Fitting a nanobody to a Sel1 repeat protein

A binder for this site on a Sel1 repeat family protein from Gallionella sp. faced a mixed chemical problem. Oily side chains on the helices lay beside charged groups and a glycine-rich stretch of backbone. Covering oily surface is generally favorable, but polar groups that lose their water need new partners.

The target sequence: MWTRLTSPLWAGMLVFGLAAEVALATPEEDVAKANQLFEEADFKESTRLYLQAADQNYLPAQVHLGEMLMGGTEYNEAFGWFLTAAFQGDAAGQFNVGQMYLNGFGVEASPSKAFYWIKKAAEQDYLDAVRLLAASYRPVTEKSVEGQIDKGKSVEAESQLKNALGIEHNQEQADFWAAKLPALEKEARRLLKKVRDANEKKRAEEAEKAKEAQSKLLCGLKC

The starting nanobody: QVQLVESGGGLVQAGGSLRLSCAASGIKNNLYMMAWYRQDPGKQRALVARITAGGDTIYDDSVKGRFTISRDNAKNTVHLQMNSLKPEDTAVYYCNAFSVLEIEYYWGQGTQVTVSS

Here is the predicted structure of the unmutated complex.
């Protein structure tokens, strides 16, 4: 169980009712600052701010903490944060809980519990969950695995090996989920491009400011 | 108690190579970030290279193309391959790591690297 950082100062805080209005950053503000600190590699203060926001049930902080803990192989604690987000309906949290049940990370592996949570995420159009359901419902046929079949394997054996969720194949369900993919993938590509363009613009602006500042310094020395 | 132990430092001629290693003990899980810092006399420690558990790396400009950071997540170790060494690379090198669970940085004792002309 992950140890939470909480301040006992909240237990006795009553200052004209203004302390809450003036003294507190919102969870959104905490995460914005934490994201900046994370990029600057101030992981200690970044993590503290993510934890503070996550303790106030701010979903993006809970999911991000889960991801950091996964990176550090702290699976029990990661599962706890993803599960907290998943119960609040967060699709990324739901997908991550499902993945952890598939792999036995932080919990005993359970294909049925994995299916439950991945289906919830897919019902919210979470792209990776939709992809997983479309693939899992699709029957393995000689045509569908033609380039992947090792010589000597049967379609039946490949079907068993490829269905990690332990669900029965169902062409109607496979088609239902697959039909969602073109629109979802187009939107994901659009969002990725928008983020990349914004980051390139930000870096270009920072580089130009640094160059201008250096030129002013050099001019002051020479001029 | 988490401990970081460096090895692989020493004296080497300019143009030579060294491989620094740092092993974490007292922890069962991966450290989120591991890094190498250097310290010149009278100066603050400066980042040389950093690597996350996911493999994302950052290098100081002065070592790009000459130094390579890598890690072995199974052993909680980080390495710094230092090629084409210059006298300017002479410093004490420190291993550094961050634990998300403990919300804490850890430091090694340092290892001396000396590059002679």
């Amino acid at each position: 169980m992950w140890t939470r950082l909480t301040s006992p100062l909240w237990a006795g805080m009553l200052v004209f009712g203004l302390a809450a209005e003036v003294a507190l950053a919102t969870p959104e503000e905490d995460v914005a600052k934490a994201n900046q600190l994370f990029e600057e590699a101030d992981f200690k203060e970044s993590t503290r701010l993510y934890l503070q926001a996550a303790d106030q049930n701010y979903l993006p902080a809970q999911v991000h903490l889960g991801e950091m803990l996964m990176g550090g192989t702290e699976y029990n604690e990661a599962f706890g944060w993803f599960l907290t987000a998943a119960f609040q309906g967060d699709a990324a949290g739901q997908f991550n809980v499902g993945q952890m049940y598939l792999n036995g990370f932080g919990v005993e592996a359970s294909p049925s519990k994995a299916f439950y949570w991945i289906k919830k995420a897919a019902e919210q159009d979470y792209l990776d969950a939709v992809r997983l359901l479309a693939a899992s419902y699709r029957p393995v046929t000689e045509k569908s695995v033609e380039g992947q079949i090792d010589k000597g394997k049967s379609v039946e054996a490949e079907s068993q090996l490829k269905n990690a969720l332990g669900i029965e194949h169902n062409q109607e369900q496979a088609d239902f989920w697959a039909a969602k993919l073109p629109a979802l993938e187009k939107e994901a590509r659009r969002l990725l491009k928008k983020v990349r363009d914004a980051n390139e613009k930000k870096r270009a602006e920072e580089a130009e400011k640094a160059k201008e500042a250096q030129s002013k310094l050099l001019c002051g020395l020479k001029c | 108690q988490v401990q970081l132990v460096e090895s692989g430092g020493g004296l080497v001629q300019a143009g030579g190579s060294l491989r620094l290693s740092c092993a974490a003990s007292g922890i069962k899980n991966n450290l989120y970030m591991m890094a190498w810092y250097r310290q010149d006399p009278g100066k603050q420690r400066a980042l040389v290279a950093r690597i996350t558990a996911g493999g994302d790396t950052i290098y100081d400009d002065s070592v790009k193309g000459r130094f390579t950071i890598s890690r072995d997540n199974a052993k909680n170790t980080v390495h710094l391959q230092m090629n084409s060494l210059k006298p300017e690379d002479t410093a004490v090198y420190y291993c550094n790591a961050f634990s998300v669970l403990e919300i804490e940085y850890y430091w090694g004792q340092g290892t001396q690297v000396t590059v002679s002309s």

All structures and outcomes here were computed, and none was confirmed by experiment. Each round mutated the best design so far, called the template. Numbering runs sequentially along each chain, with no antibody scheme, and residues belong to the binder unless labeled as the target's.

1. The first round changed Y to I at position 32, F to Q at 98, I to H at 103 and Y to W at 105. Y32 had touched target F38, F43 and M68, while the other three covered target F43, K44 and T47, with Y105 also hydrogen-bonding to target backbone. The short version: likely worse binding. The variant could not be placed reliably. Losing aromatic packing may have hurt, but no single mutation could be blamed.

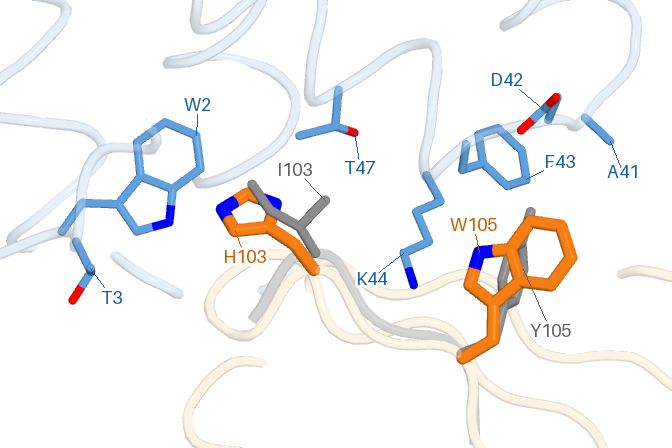
Y to W at 105 and I to H at 103 are laid onto the template's pose, with old side chains gray, new ones orange and target residues, including A41, F43, K44 and T47, blue. Here and below, any dashes link polar atoms that lie close in one sampled model; the text goes by what most predictions agree on, which may be fewer bonds.

2. This round changed N to G at position 29, F to Y at 98, E to D at 104 and Y to E at 105. N29 had hydrogen-bonded to target E74, E104 had formed a salt bridge with target K44, and both rings had rested on target F43 and K44. The predicted interaction was roughly preserved, and the template stayed. Y98 added hydrogen bonds to target T47 and the F43 backbone, and D104 kept the salt bridge. Those new bonds perhaps offset the contacts that faded at 29 and 105.

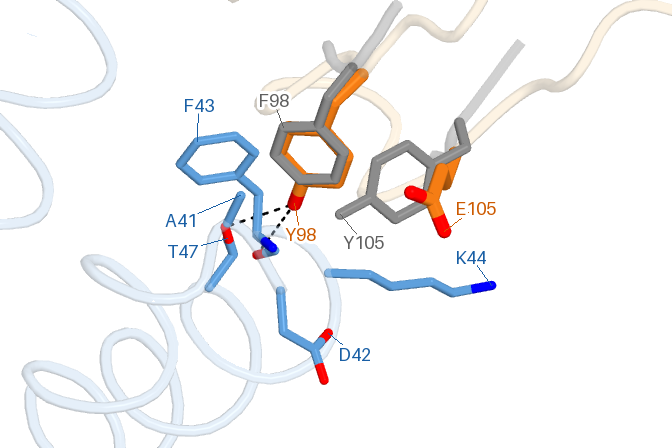
F to Y at 98 and Y to E at 105 appear beside target A41, F43, K44 and T47.

3. Next came N to F at position 29, replacing the partner of target E74, and M to Y at 33, which lay against target F43. The binder's modelled hold was weaker. Its placement was too uncertain for contacts to show which ring was responsible.

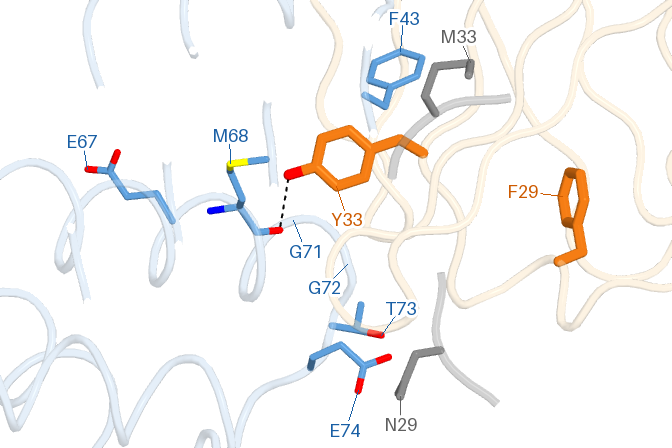
M to Y at 33 and N to F at 29 are shown with target F43, M68 and E74.

4. The mutations were Y to K at position 32 and V to I at 100. Y32 had met target F38, F43 and M68, and V100 had met target M68 and L69. In short, binding was likely worse, and no dependable arrangement emerged. A charged lysine plausibly made a poor substitute for a ring among oily neighbors, although it was not tested alone.

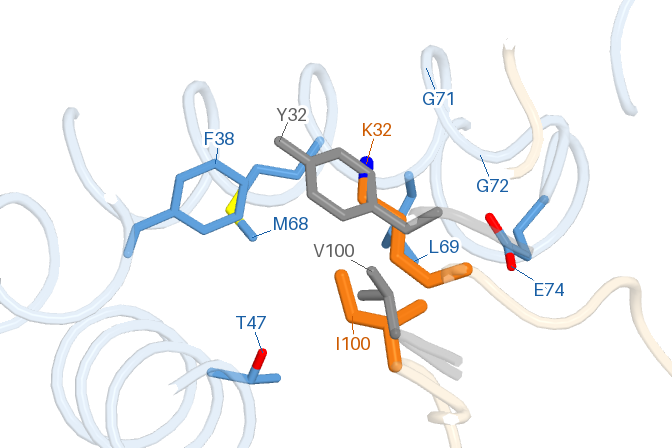
V to I at 100 and Y to K at 32 appear with target F38, M68 and L69.

5. This round introduced Y to R at position 32, on that same oily patch, and I to D at 103, which had leaned on target K44 and T47. The computed interaction was weakened, with no trustworthy geometry. Both mutations put charges where uncharged side chains had packed, so the cost of shedding water may have contributed.

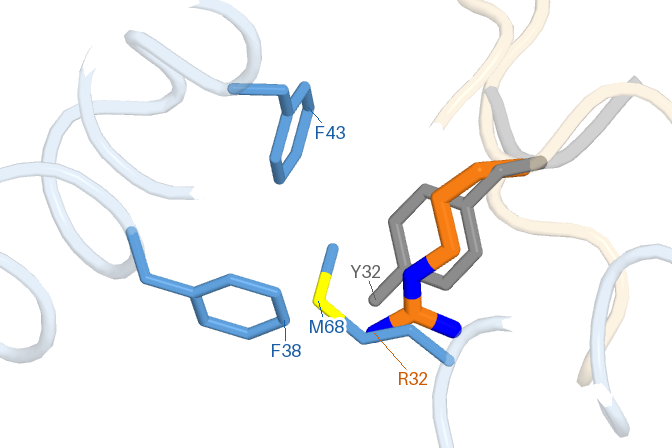
Y to R at 32 is laid onto the template's pose near target F38, F43 and M68.

6. V to I at position 100 was paired with I to Q at 103. The valine had touched target M68 and L69, and the isoleucine target K44 and T47. The binder's predicted hold was weaker, and its position was unresolved. A more polar residue at 103 was one possible cause, but the two mutations could not be separated.

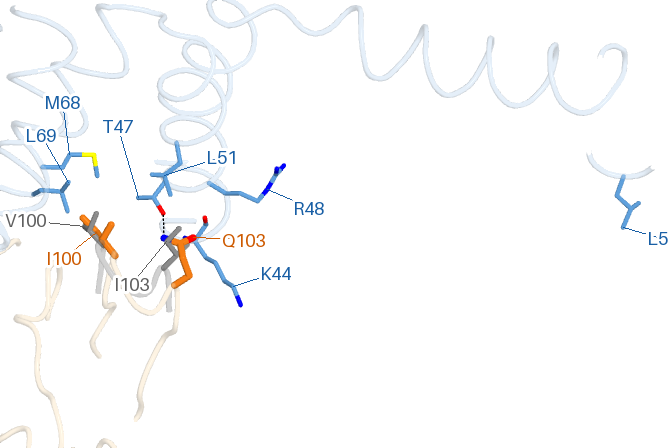
I to Q at 103 and V to I at 100 are drawn with target K44, T47, M68 and L69.

7. The next variant carried N to L at position 29, V to L at 100, L to H at 101 and I to W at 103. N29 and L101 had contacted target E74, with L101 also reaching target E77, while V100 and I103 had packed against the helices. The short version was again likely worse binding. Reshaping so much of the CDR3 loop may have spoiled its fit, though no reliable complex was available to show this.

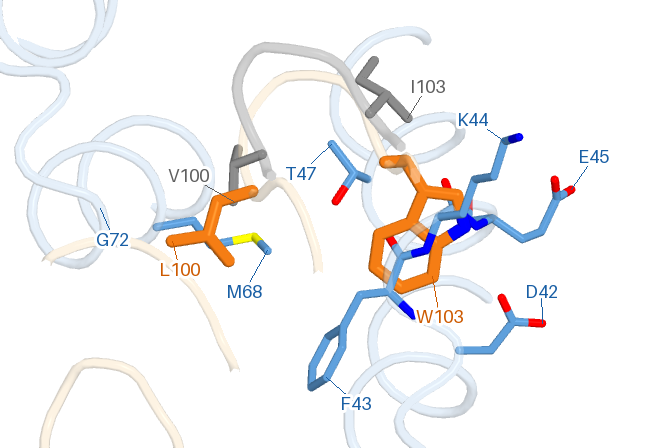
I to W at 103 and V to L at 100 are laid onto the template's pose near target K44, T47 and M68.

8. This round changed V to Y at position 100, next to target M68 and L69, and I to L at 103, next to target K44 and T47. The modelled interaction was weakened, leaving the starting design as the template. The contacts were uncertain, but tyrosine may have been too large for the space that valine occupied.

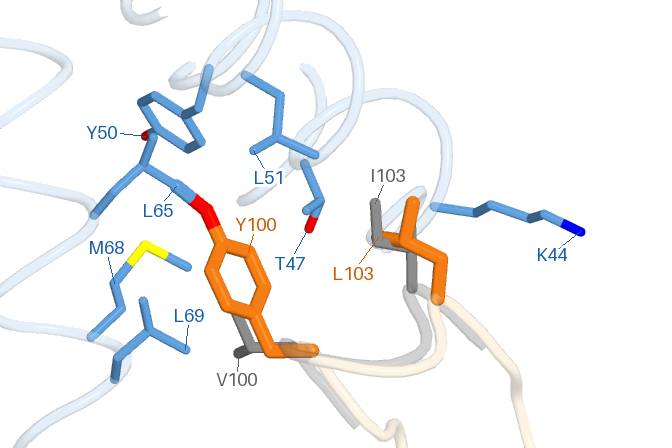
V to Y at 100 and I to L at 103 appear among target K44, T47, M68 and L69.

9. F to Y at position 98 was combined with V to I at 100. The phenylalanine had covered target F43 and K44, and the valine target M68 and L69. The binder's predicted hold was stronger, and this variant became the template. Y98 kept its packing and again hydrogen-bonded to target T47 and the F43 backbone, while I100 kept the valine's partners. Elsewhere, N29 left target E74, and N30 gained hydrogen bonds to target T73 and E74. The added hydroxyl and the slightly larger aliphatic group may both have helped. Isoleucine's acceptance here also cast suspicion on its companion mutations in rounds 4 and 6.

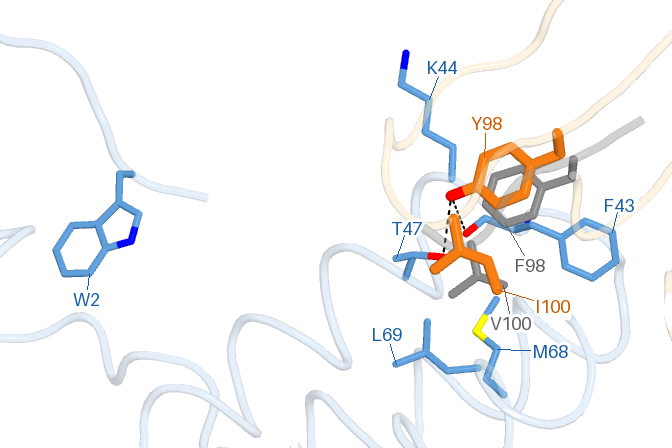
F to Y at 98 and V to I at 100 are shown with target F43, K44, T47, M68 and L69.

10. In CDR2, the mutations were T to K at position 52 and G to L at 54. T52 had made no lasting contact, and G54 had shared a backbone hydrogen bond with target G71. In short, binding was likely better, and both were carried forward. L54 packed against target G71 and T73, whereas K52 only grazed target F38 and F43. The surface covered by leucine may have outweighed the lost bond, though neither mutation was tested alone.

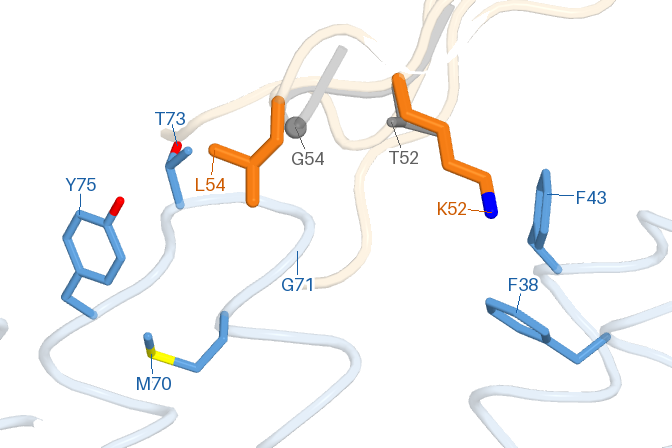
G to L at 54 and T to K at 52 appear beside target F38, F43, G71 and T73.

11. This round changed E to D at position 104 and Y to E at 105. E104 had paired with target K44, and Y105 had covered target F43 and K44 while hydrogen-bonding to the backbone of target A41 and F43. The computed interaction was greatly weakened, so the template stayed. The binder shifted, and neither new residue kept a steady contact. Losing both attachments may have released the loop. Yet the same pair had been tolerated in round 2, so its cost apparently depended on the surrounding sequence.

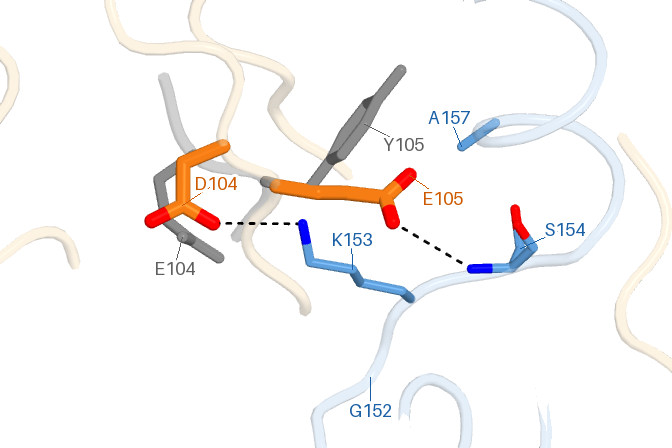
Y to E at 105 and E to D at 104 are shown near target G152, K153, S154 and A157, with the template laid onto the variant's pose.

12. Next came K to T at position 28, M to Y at 33, I to T at 58 and Y to E at 105. K28 and I58 had lacked steady target contacts, M33 had touched target F43, and Y105 had engaged target A41, F43 and K44. The binder's expected hold was stronger, and all four entered the template. Y33 and the unchanged R50 packed against target F43, E105 lay along target K44, and both threonines stayed off the interface. Y32 gained target M68 but lost target F38, and Y98 lost its bond to the target backbone. Better enclosure of target F43 may have driven the gain. Y33 and E105 had each appeared in a losing variant, which showed why a group's result cannot be assigned to every member.

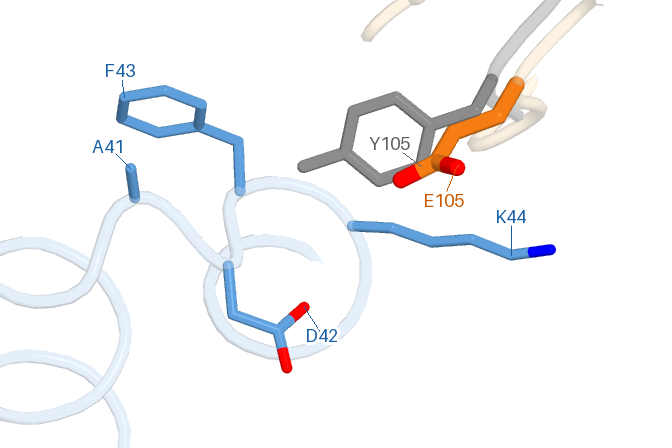
Y to E at 105 is drawn with target A41, D42, F43 and K44.

13. The mutations were Y to D at position 32 and L to G at 54. Y32 had spanned target F43, M68, G71 and G72, and L54 had covered target G71 and T73. The short version: likely much worse binding. D32 lost the oily contacts and sat near the negative charge of target E74. G54 recovered its backbone bond, but N30 lost its hydrogen bonds to target T73 and E74. Reduced packing and charge repulsion probably acted together.

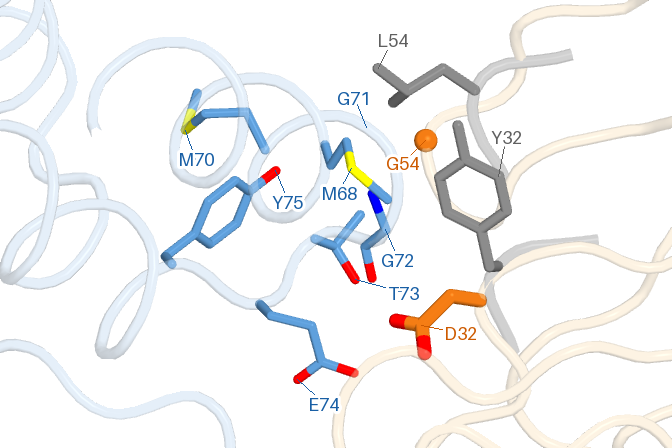
Y to D at 32 and L to G at 54 appear with target M68, G71, G72, T73 and E74.

14. This round changed N to Y at position 30, Y to V at 32, Y to W at 33 and I to L at 100. N30 had hydrogen-bonded to target T73 and E74, both tyrosines had touched target F43, and I100 had met target T47, M68 and L69. The predicted interaction was greatly weakened. No credible placement emerged, so losing the asparagine's bonds and the ring at 32 remained only a possible explanation.

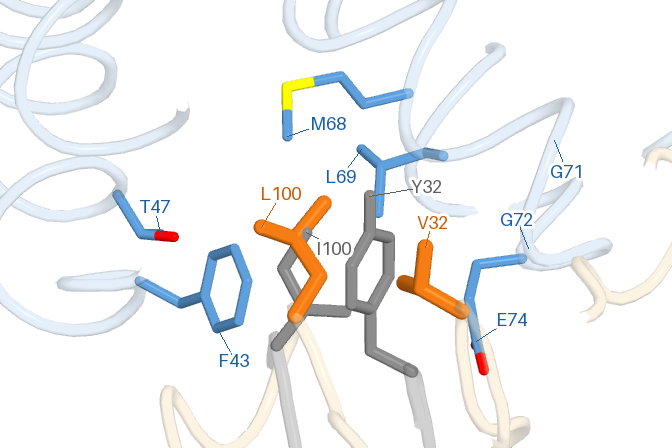
I to L at 100 and Y to V at 32 are shown with target F43, T47, M68 and L69.

15. N to G at position 29 was combined with Y to F at 32, 33 and 98. N29 had only brushed target E74, all three tyrosines had contacted target F43, and Y98 had hydrogen-bonded to target T47. The binder's modelled hold was weaker, and the template stayed. The rings still packed, but F98 lacked that hydrogen bond and F32 exchanged target F43 for F38. K52, L54 and I100 also lost some packing. This suggested that at least one hydroxyl mattered, with that of Y98 the clearest candidate.

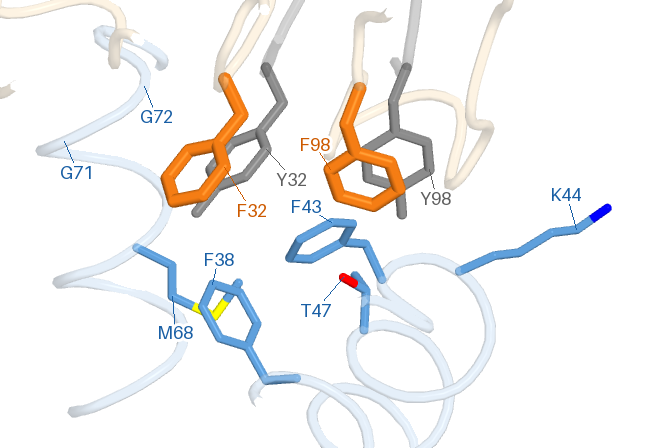
Y to F at 32 and 98 appears among target F38, F43, K44, T47 and M68.

The best design came from round 12 and was predicted to bind far better than the start. It carried T28, Y33, K52, L54, T58, Y98, I100 and E105.

Its sequence: QVQLVESGGGLVQAGGSLRLSCAASGITNNLYYMAWYRQDPGKQRALVARIKALGDTTYDDSVKGRFTISRDNAKNTVHLQMNSLKPEDTAVYYCNAYSILEIEEYWGQGTQVTVSS

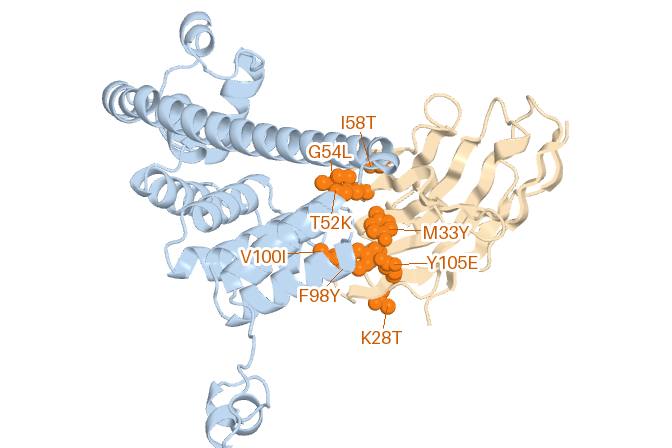
The whole final complex shows the target in pale blue and the binder in pale orange, with side chains that differ from the start as orange spheres.

The predictions favored a binder that surrounded target F43 with tyrosines at 32, 33 and 98, supported by R50 and K52, with Y98 also hydrogen-bonding to target T47. Beside these rings, they favored aliphatic side chains: I100 against target T47, M68 and L69, I103 against target T47, and L54 over target G71 and T73. At the polar edge, the favored design kept N30 for hydrogen bonds to target T73 and E74, and L101 along target E74 and E77.

The predictions disfavored variants with a charged or nonaromatic residue at 32, leucine or tyrosine at 100, replacements for I103, or phenylalanine in place of all three tyrosines. Glutamate at 105 depended on context, and the best design kept E104 beside it. Because every round combined mutations, these preferences applied most securely to the combinations tested.